Biochemist: The target is the putative ubiquitin-like modifier SUMO from leotiomyceta.

Target sequence: MADNGTPSEAPAPPPVEHLNIKVTDNNNEVFFKIKRTTQLKKLMDAFCERQGKQLSTVRFLFDGTRVRPEDTPDSLDMADGDTLEVHQEQIGG

Starting minibinder sequence: GVELTIESIRPDGDNIALTVRIRILDPSIRIYDLMRRIFDYLEKLPEVDAIYNEDDGGDVYSIIWLKLGTDAVAIFRALREHLN

Structure prediction before any mutation:
């Protein structure tokens, strides 16, 4: 149920720190919750390890922009529920 | 319900990565609902920086990145209690 909202009814908690991020390629979807300040390296490494991919053979895209391991949700201005797309690296490119 | 097993606890940069396998014993439990419950519970814990969930052959494979100094076994026990 994606419309459950945040459980922040009272007292007012600190700003939302975790974002839901879906990571998808053509065949698979995996789900992360990650703090806005945590490097996406953990997400990228985990996806590749679990899906049997090498990081060098894929690129992660957010809204058309290549994601680097040192990026964070904050540095990419991500919002809750955003998607990272995983695409094959082009040979030679 | 579910059976939880610690697969590993290891340092990962500025975190402790707690890896848990969660086997569904009750066939009425839907795996995506279980993943949502795991996310909802763990995101409220200040010790948790990131959570990964995957459907691994009908089991949930979770990686939980905890702040340094966190008692990972205590987090595991709390999660096990919450899910059962």
């Amino acid at each position: 149920m994606a419309d459950n909202g945040t459980p922040s009814e009272a007292p007012a908690p600190p700003p939302v720190e975790h974002l839901n991020i879906k990571v998808t390629d053509n065949n698979n979807e995996v789900f992360f919750k990650i703090k806005r300040t945590t490097q996406l390296k953990k997400l990228m490494d985990a996806f590749c390890e679990r899906q049997g991919k090498q990081l060098s053979t894929v690129r992660f895209l957010f809204d058309g922009t290549r994601v680097r391991p040192e990026d964070t949700p904050d540095s990419l201005d991500m919002a809750d529920g955003d998607t990272l797309e995983v695409h094959q690296e082009q040979i030679g490119g | 319900g579910v059976e939880l097993t610690i697969e590993s606890i290891r340092p990962d940069g500025d975190n402790i990565a707690l890896t848990v396998r969660i086997r569904i014993l009750d066939p009425s439990i839907r795996i995506y609902d279980l993943m949502r419950r795991i996310f909802d519970y763990l995101e409220k814990l200040p010790e948790v920086d990131a959570i990964y969930n995957e459907d691994d052959g009908g089991d949930v494979y979770s990686i939980i990145w905890l702040k340094l100094g966190t008692d990972a076994v205590a987090i595991f026990r709390a999660l096990r209690e919450h899910l059962n």

Structural biologist: Every structure and every effect on binding here is predicted by computation, not measured.

Biochemist: Do p.Pro46Ala, p.Tyr52Ile and p.Lys67Arg together give this binder better affinity than it starts with?

Structural biologist: No, poorer predicted affinity, so the start remains the current lead. On binder strand 3, Ile52 keeps tyrosine's packing against target Val30 and Phe32 but misses Arg50. In the binder's loops, Ala46 loses a backbone hydrogen bond to target Lys35, and Arg67 makes no lasting contact. No single swap can be blamed.

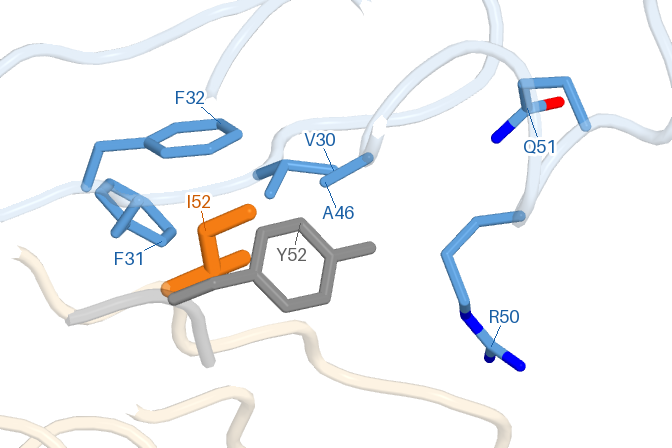
The p.Tyr52Ile swap, with the old side chain gray, the new one orange, and target residues including Val30, Phe32 and Arg50 blue. The close-ups each come from a single predicted structure, whose polar contacts are dashed; the text counts only contacts that most of the models share.

Biochemist: Does p.Ile51Trp raise, lower or preserve binding?

Structural biologist: It lowers predicted binding. This strand 3 position keeps its backbone pairing with target Lys33, and the indole adds packing against target His18. However, binder Phe39 loses target Phe32, suggesting that the extra bulk disturbs neighbouring packing.

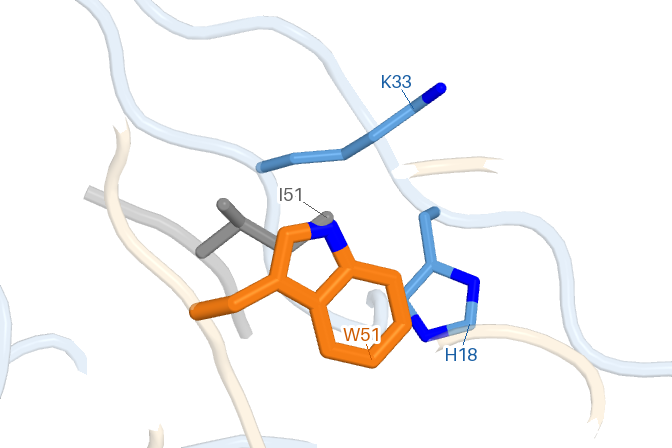
The p.Ile51Trp swap beside target His18 and Lys33.

Biochemist: How would you classify binding after p.Phe39Trp: increased, decreased or unchanged?

Structural biologist: Essentially unchanged in the prediction, and the swap is not kept. Phe39, on binder helix 1, lies against target Phe31, Phe32 and Lys33. Tryptophan retains all but Phe32, so another aromatic ring seems tolerable.

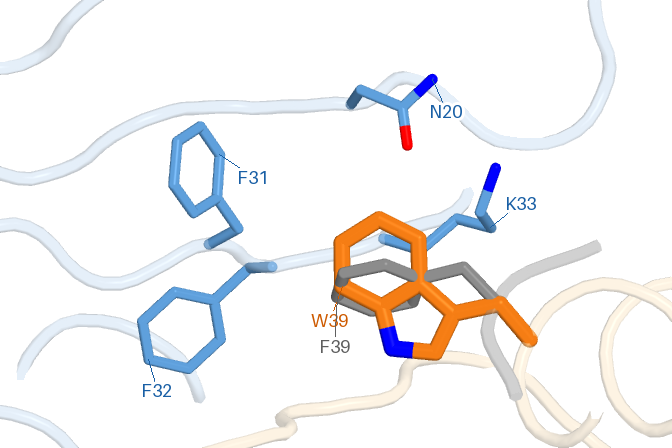
The p.Phe39Trp swap with target Phe31, Phe32 and Lys33.

Biochemist: If the binder carried p.Tyr61Glu, would binding get stronger?

Structural biologist: No, it is expected to stay about the same, so the current lead stands. On binder strand 4, glutamate keeps tyrosine's packing against target Arg50 and adds a salt bridge. The cost of stripping water from the charges may offset their attraction.

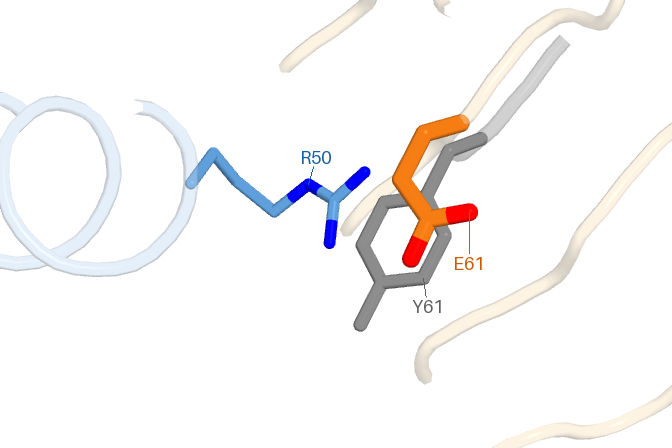
The p.Tyr61Glu swap beside target Arg50.

Biochemist: Do p.Pro46His, p.Ala50Trp and p.Ile51Phe give better affinity than the current lead has?

Structural biologist: No, far poorer predicted affinity. The original residues contact target Lys35, Ile34 and Lys33, respectively. The variant cannot be placed reliably, so its contacts are unknown, and crowding along the paired strands is only a guess.

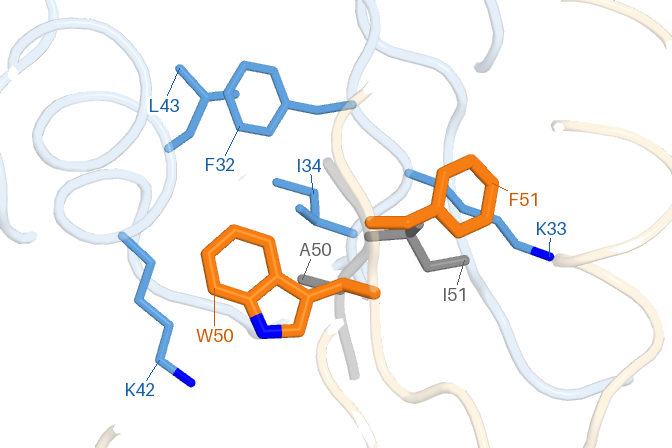
The p.Ala50Trp and p.Ile51Phe swaps with target Lys33, Ile34 and Lys42.

Biochemist: Does combining p.Arg21Glu with p.Phe39Trp raise, lower or preserve binding?

Structural biologist: It preserves modelled binding, and neither swap is kept. Glu21, on binder strand 2, removes a positive charge near target Arg50 but finds no partner. Binder Trp39 now rests only on target Lys33, and binder Asn53 loses its backbone pairing with target Phe31. Gains and losses may cancel.

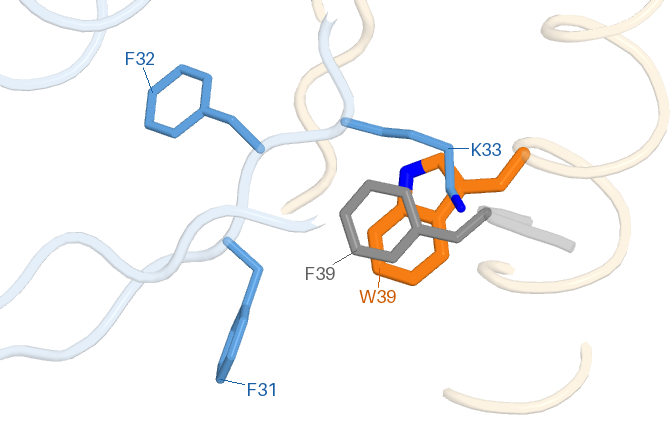
The p.Phe39Trp swap near target Phe31, Phe32 and Lys33.

Biochemist: Is binding increased, decreased or unchanged with p.Asp12Glu, p.Arg21Pro and p.Ile63Phe?

Structural biologist: Decreased, by prediction. Binder position 12, on strand 1, loses its backbone hydrogen bond to target Lys42, while binder Phe63 gains packing against target Arg50. Proline lacks an amide hydrogen and may unsettle strand 2, though this step does not isolate it.

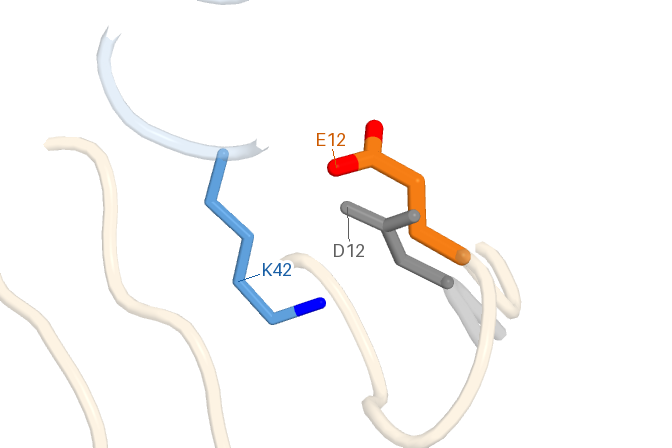
The p.Asp12Glu swap beside target Lys42.

Biochemist: Would binding strengthen with p.Val48Leu, p.Asn53Val and p.Trp65Asp?

Structural biologist: No, it is predicted to weaken instead. Trp65, on binder strand 4, covers target Phe32, Lys42 and Ala46, whereas aspartate reaches only Lys42. Its new salt bridge may not repay the lost nonpolar surface. Binder Leu48 shifts its backbone hydrogen bond from target His18 to Lys35, and binder Val53 keeps the strand pairing.

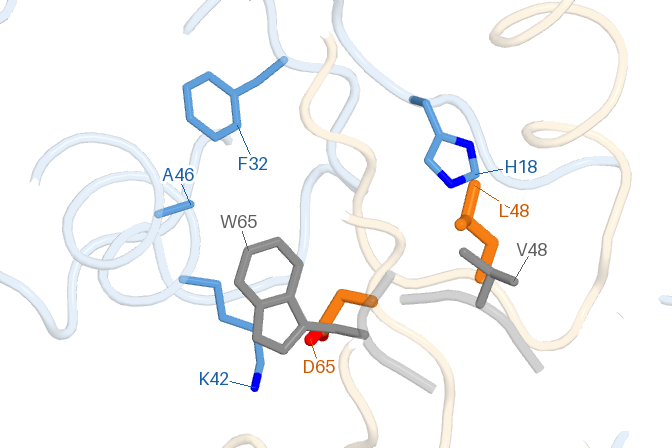
The p.Trp65Asp and p.Val48Leu swaps with target His18, Phe32, Lys42 and Ala46.

Biochemist: Does p.Lys67Thr give better affinity?

Structural biologist: Yes, better predicted affinity, and this becomes the current lead. The binder's loop lysine sits close to target Lys35. Neutral threonine makes no persistent contact, so the benefit probably comes from relieving repulsion between positive charges.

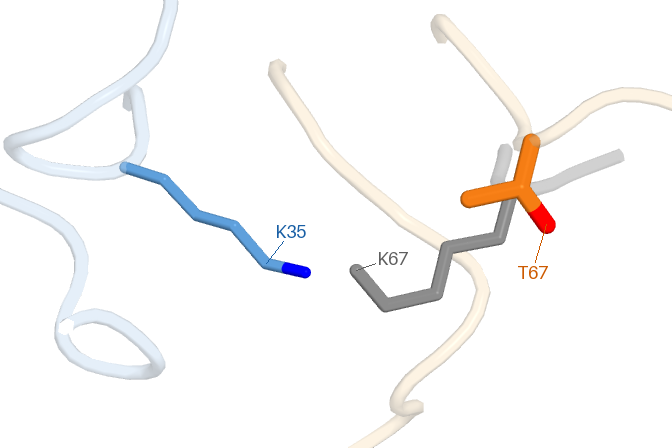
The p.Lys67Thr swap beside target Lys35.

Biochemist: Do p.Asn53Gln and p.Tyr61Val raise, lower or preserve binding?

Structural biologist: They raise computed binding, and both carry forward. Binder Gln53 keeps the backbone pairing with target Phe31, while the smaller binder Val61 only grazes target Arg50. Binder Ile63 now packs against that arginine, and binder Glu54 gains a hydrogen bond to target Gln51. This rearrangement may outweigh losses that include binder Asp40's salt bridge to target Lys33.

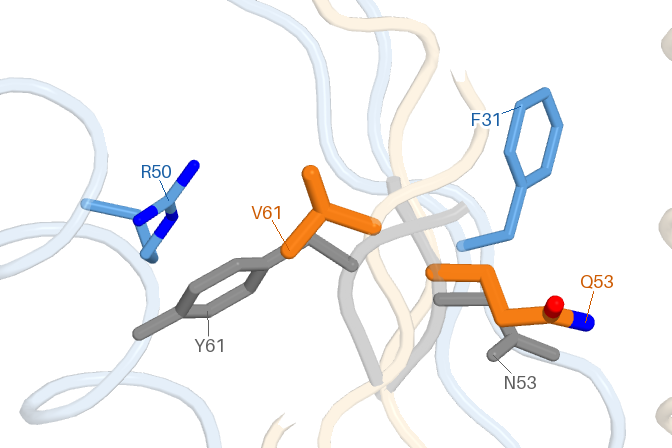
The p.Asn53Gln and p.Tyr61Val swaps with target Phe31 and Arg50.

Biochemist: How would you classify binding after p.Val20Ile, p.Met35Lys and p.Gln53Leu?

Structural biologist: Sharply decreased in the prediction. On binder helix 1, Met35 lies against target Phe31. Lysine gives up that contact, as does binder Tyr32, so a charge may suit this aromatic patch poorly. Binder Leu53 keeps its backbone pairing and binder position 20 stays off the interface, but either could contribute.

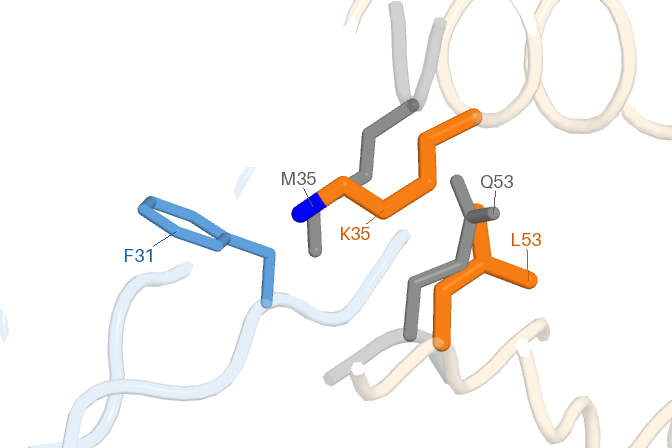
The p.Gln53Leu and p.Met35Lys swaps around target Phe31.

Biochemist: If the binder carried p.Tyr52Ile, p.Gln53Phe and p.Glu54Gln, would it bind more strongly?

Structural biologist: No, modelled binding would weaken greatly. Binder Gln54 trades glutamate's salt bridge with target Arg50 for a hydrogen bond and loses target Gln51. Binder Ile52 holds only target Phe32, while binder Phe53 keeps the backbone pairing. Losing the negative charge is a plausible part of the cost.

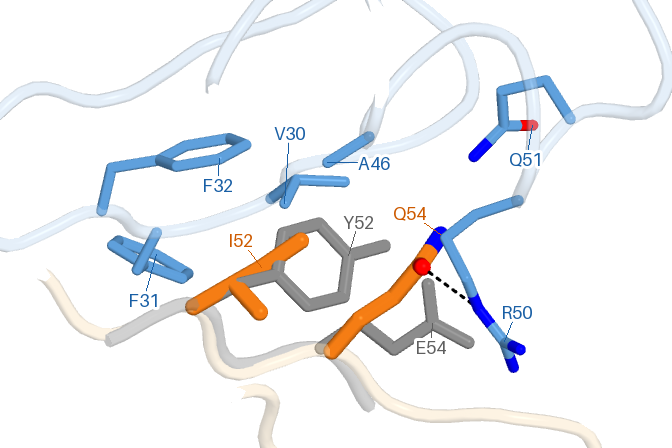
The p.Tyr52Ile and p.Glu54Gln swaps with target Val30, Phe32, Arg50 and Gln51.

Biochemist: Do p.Ala50Asp, p.Tyr52Ala and p.Thr67Lys give better affinity than the current lead has?

Structural biologist: Yes, better predicted affinity, and all three carry forward. Binder Ala50 simply packs against target Ile34 and Lys42. Aspartate adds a salt bridge to that lysine, plus hydrogen bonds to target Thr38 and the backbone of target Lys35. This polar network probably compensates for binder Ala52 touching only target Phe32, and for binder Lys67 returning beside target Lys35.

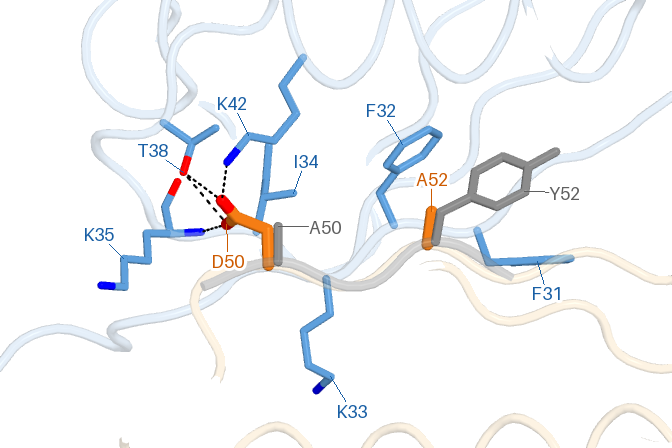
The p.Ala50Asp and p.Tyr52Ala swaps with target Phe32, Ile34, Lys35, Thr38 and Lys42.

Biochemist: Do p.Asn15Tyr, p.Arg21Trp and p.Ile63Tyr raise, lower or preserve binding?

Structural biologist: They lower predicted binding a great deal. Binder Tyr15 replaces a hydrogen bond to target Lys42 with packing, and binder Trp21 and Tyr63 both lean on target Arg50. The binder shifts, its Arg10 loses a salt bridge to target Glu49, and its Tyr32 and Phe39 leave target Phe31. The added rings may be too bulky together.

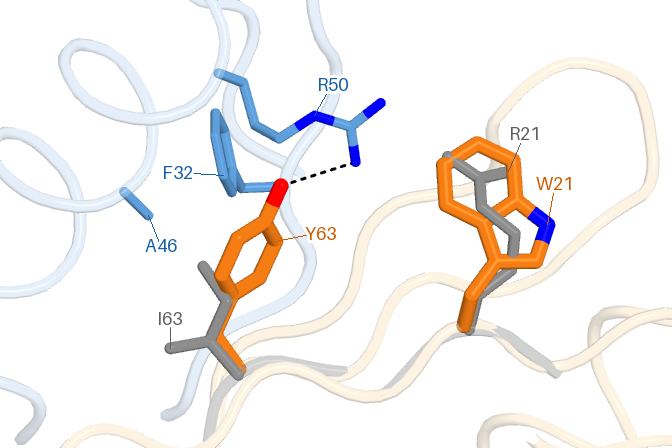
The p.Ile63Tyr and p.Arg21Trp swaps near target Phe32, Ala46 and Arg50, with the old binder laid onto the new pose.

Biochemist: Is binding increased, decreased or unchanged with p.Asp50Ala and p.Val61Phe?

Structural biologist: Decreased, as computed. Binder Ala50 gives up the polar bonds to target Lys35, Thr38 and Lys42, and binder Phe61 takes over from Ile63 against target Arg50. This fits an important role for the aspartate, although the swaps are not separated.

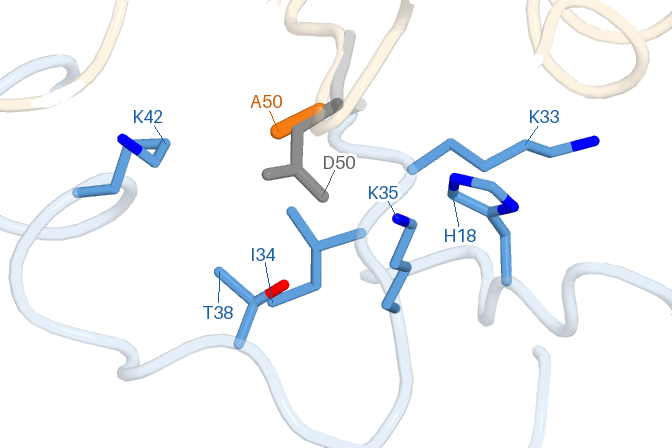
The p.Asp50Ala swap with target Ile34, Lys35, Thr38 and Lys42.

Biochemist: Would p.Tyr32Phe with p.Trp65Asp make binding stronger?

Structural biologist: No, it is expected to become much weaker. Binder Asp65 forms a salt bridge with target Lys42 but loses tryptophan's packing there and on target Ala46. The binder moves, and its residues 32 and 39 come off target Phe31. Again, a charge pair seems a poor substitute for the broad indole.

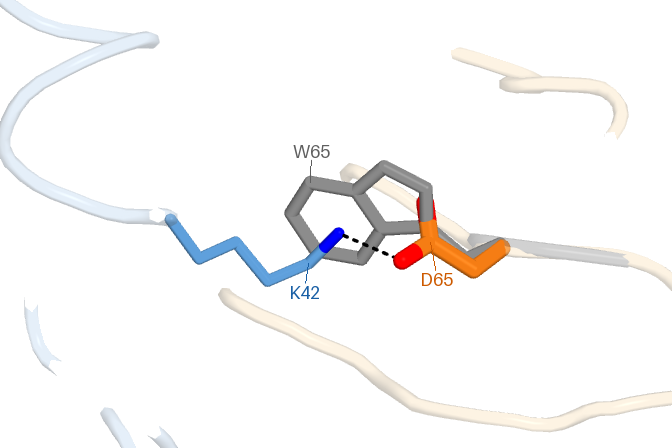
The p.Trp65Asp swap beside target Lys42, with the old binder superimposed on the new pose.

Biochemist: Do p.Tyr32Glu, p.Asp49Glu and p.Asp50Ala give better affinity?

Structural biologist: No, poorer modelled affinity. Binder Glu32 abandons target Phe31, binder Glu49 loses aspartate's salt bridge to target Lys35, and binder Ala50 keeps only target Ile34. Both helix and strand lose contacts, so the cost may be shared.

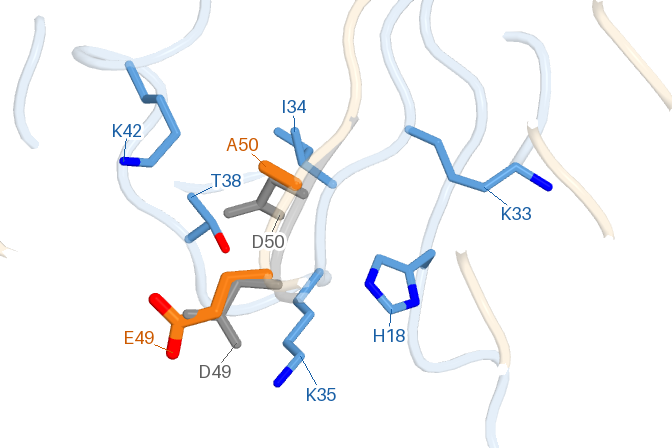
The p.Asp50Ala and p.Asp49Glu swaps with target His18, Ile34, Lys35, Thr38 and Lys42.

Biochemist: Does p.Phe39Tyr raise, lower or preserve binding?

Structural biologist: It lowers predicted binding steeply. Tyrosine gains a hydrogen bond to the backbone of target Phe31 but loses packing against target Phe32. Tryptophan loses that packing harmlessly in the starting design, so this alone is no explanation. The hydroxyl may be costly to bury here.

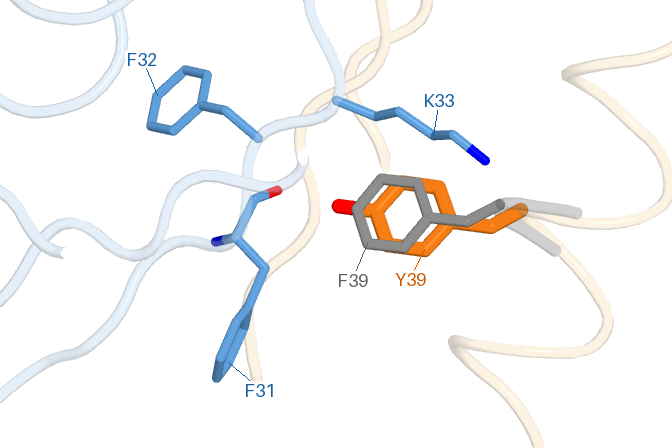
The p.Phe39Tyr swap with target Phe31, Phe32 and Lys33.

Biochemist: How would you classify binding after p.Arg21Val, p.Asp49Glu and p.Trp65Tyr?

Structural biologist: Decreased, by prediction. Binder Glu49 keeps the salt bridge to target Lys35 but no longer packs against it, and binder Tyr65 reaches target Lys42 but not Ala46. Thinner packing may outweigh any relief from binder Val21 removing a positive charge near target Arg50.

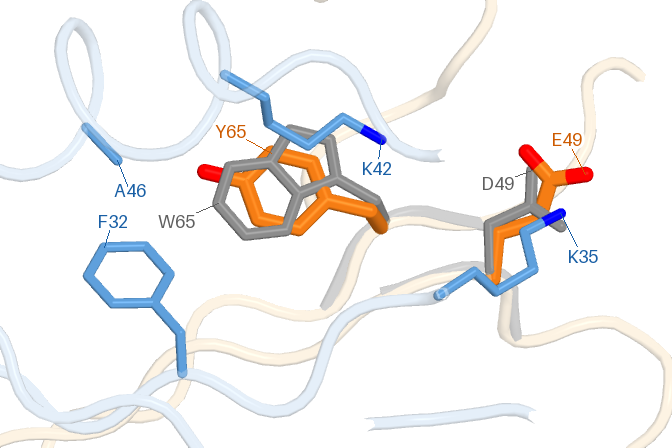
The p.Asp49Glu and p.Trp65Tyr swaps with target Phe32, Lys35, Lys42 and Ala46.

Biochemist: Which design ranks best overall?

Structural biologist: The one that differs from the start by p.Ala50Asp, p.Tyr52Ala, p.Asn53Gln and p.Tyr61Val, with position 67 back to lysine. Its predicted binding is far better than the start's, and its interface is modelled with confidence.

Its sequence: GVELTIESIRPDGDNIALTVRIRILDPSIRIYDLMRRIFDYLEKLPEVDDIAQEDDGGDVVSIIWLKLGTDAVAIFRALREHLN

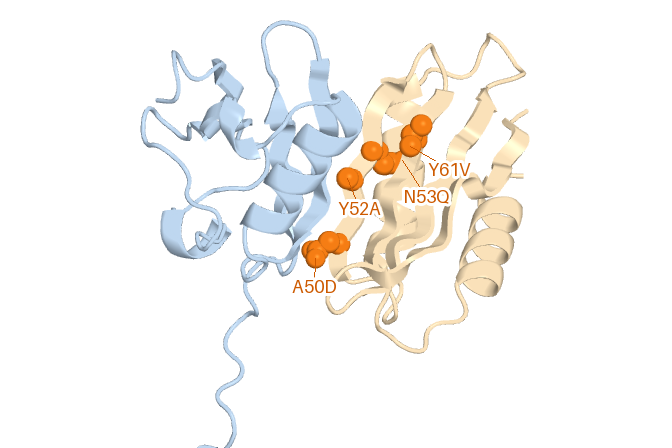
The whole final complex, with the target pale blue, the binder pale orange, and side chains that differ from the start as orange spheres.

Biochemist: What does this target want from a binder?

Structural biologist: The predictions favor a strand that pairs with the backbone of target Phe31 and Lys33, through binder Ile51 and Gln53. Acidic side chains around it meet the target's positive charges: binder Asp49 faces target Lys35, binder Asp50 joins target Thr38 and Lys42, and binder Glu54 and Asp56 meet target Arg50.

They also favor nonpolar cover, with binder Tyr32, Met35 and Phe39 around target Phe31, and binder Trp65 over target Lys42 and Ala46. Binder positions 52 and 61 can be small in this setting, and a neutral residue at 67 is preferred to lysine when changed alone.

On the binder, the predictions argue against tryptophan at 51 and tyrosine at 39. Less certainly, because these swaps come in groups, they disfavor charges at 32, 35 or 65, losing the acid at 50 or 54, and crowding large rings around target Arg50.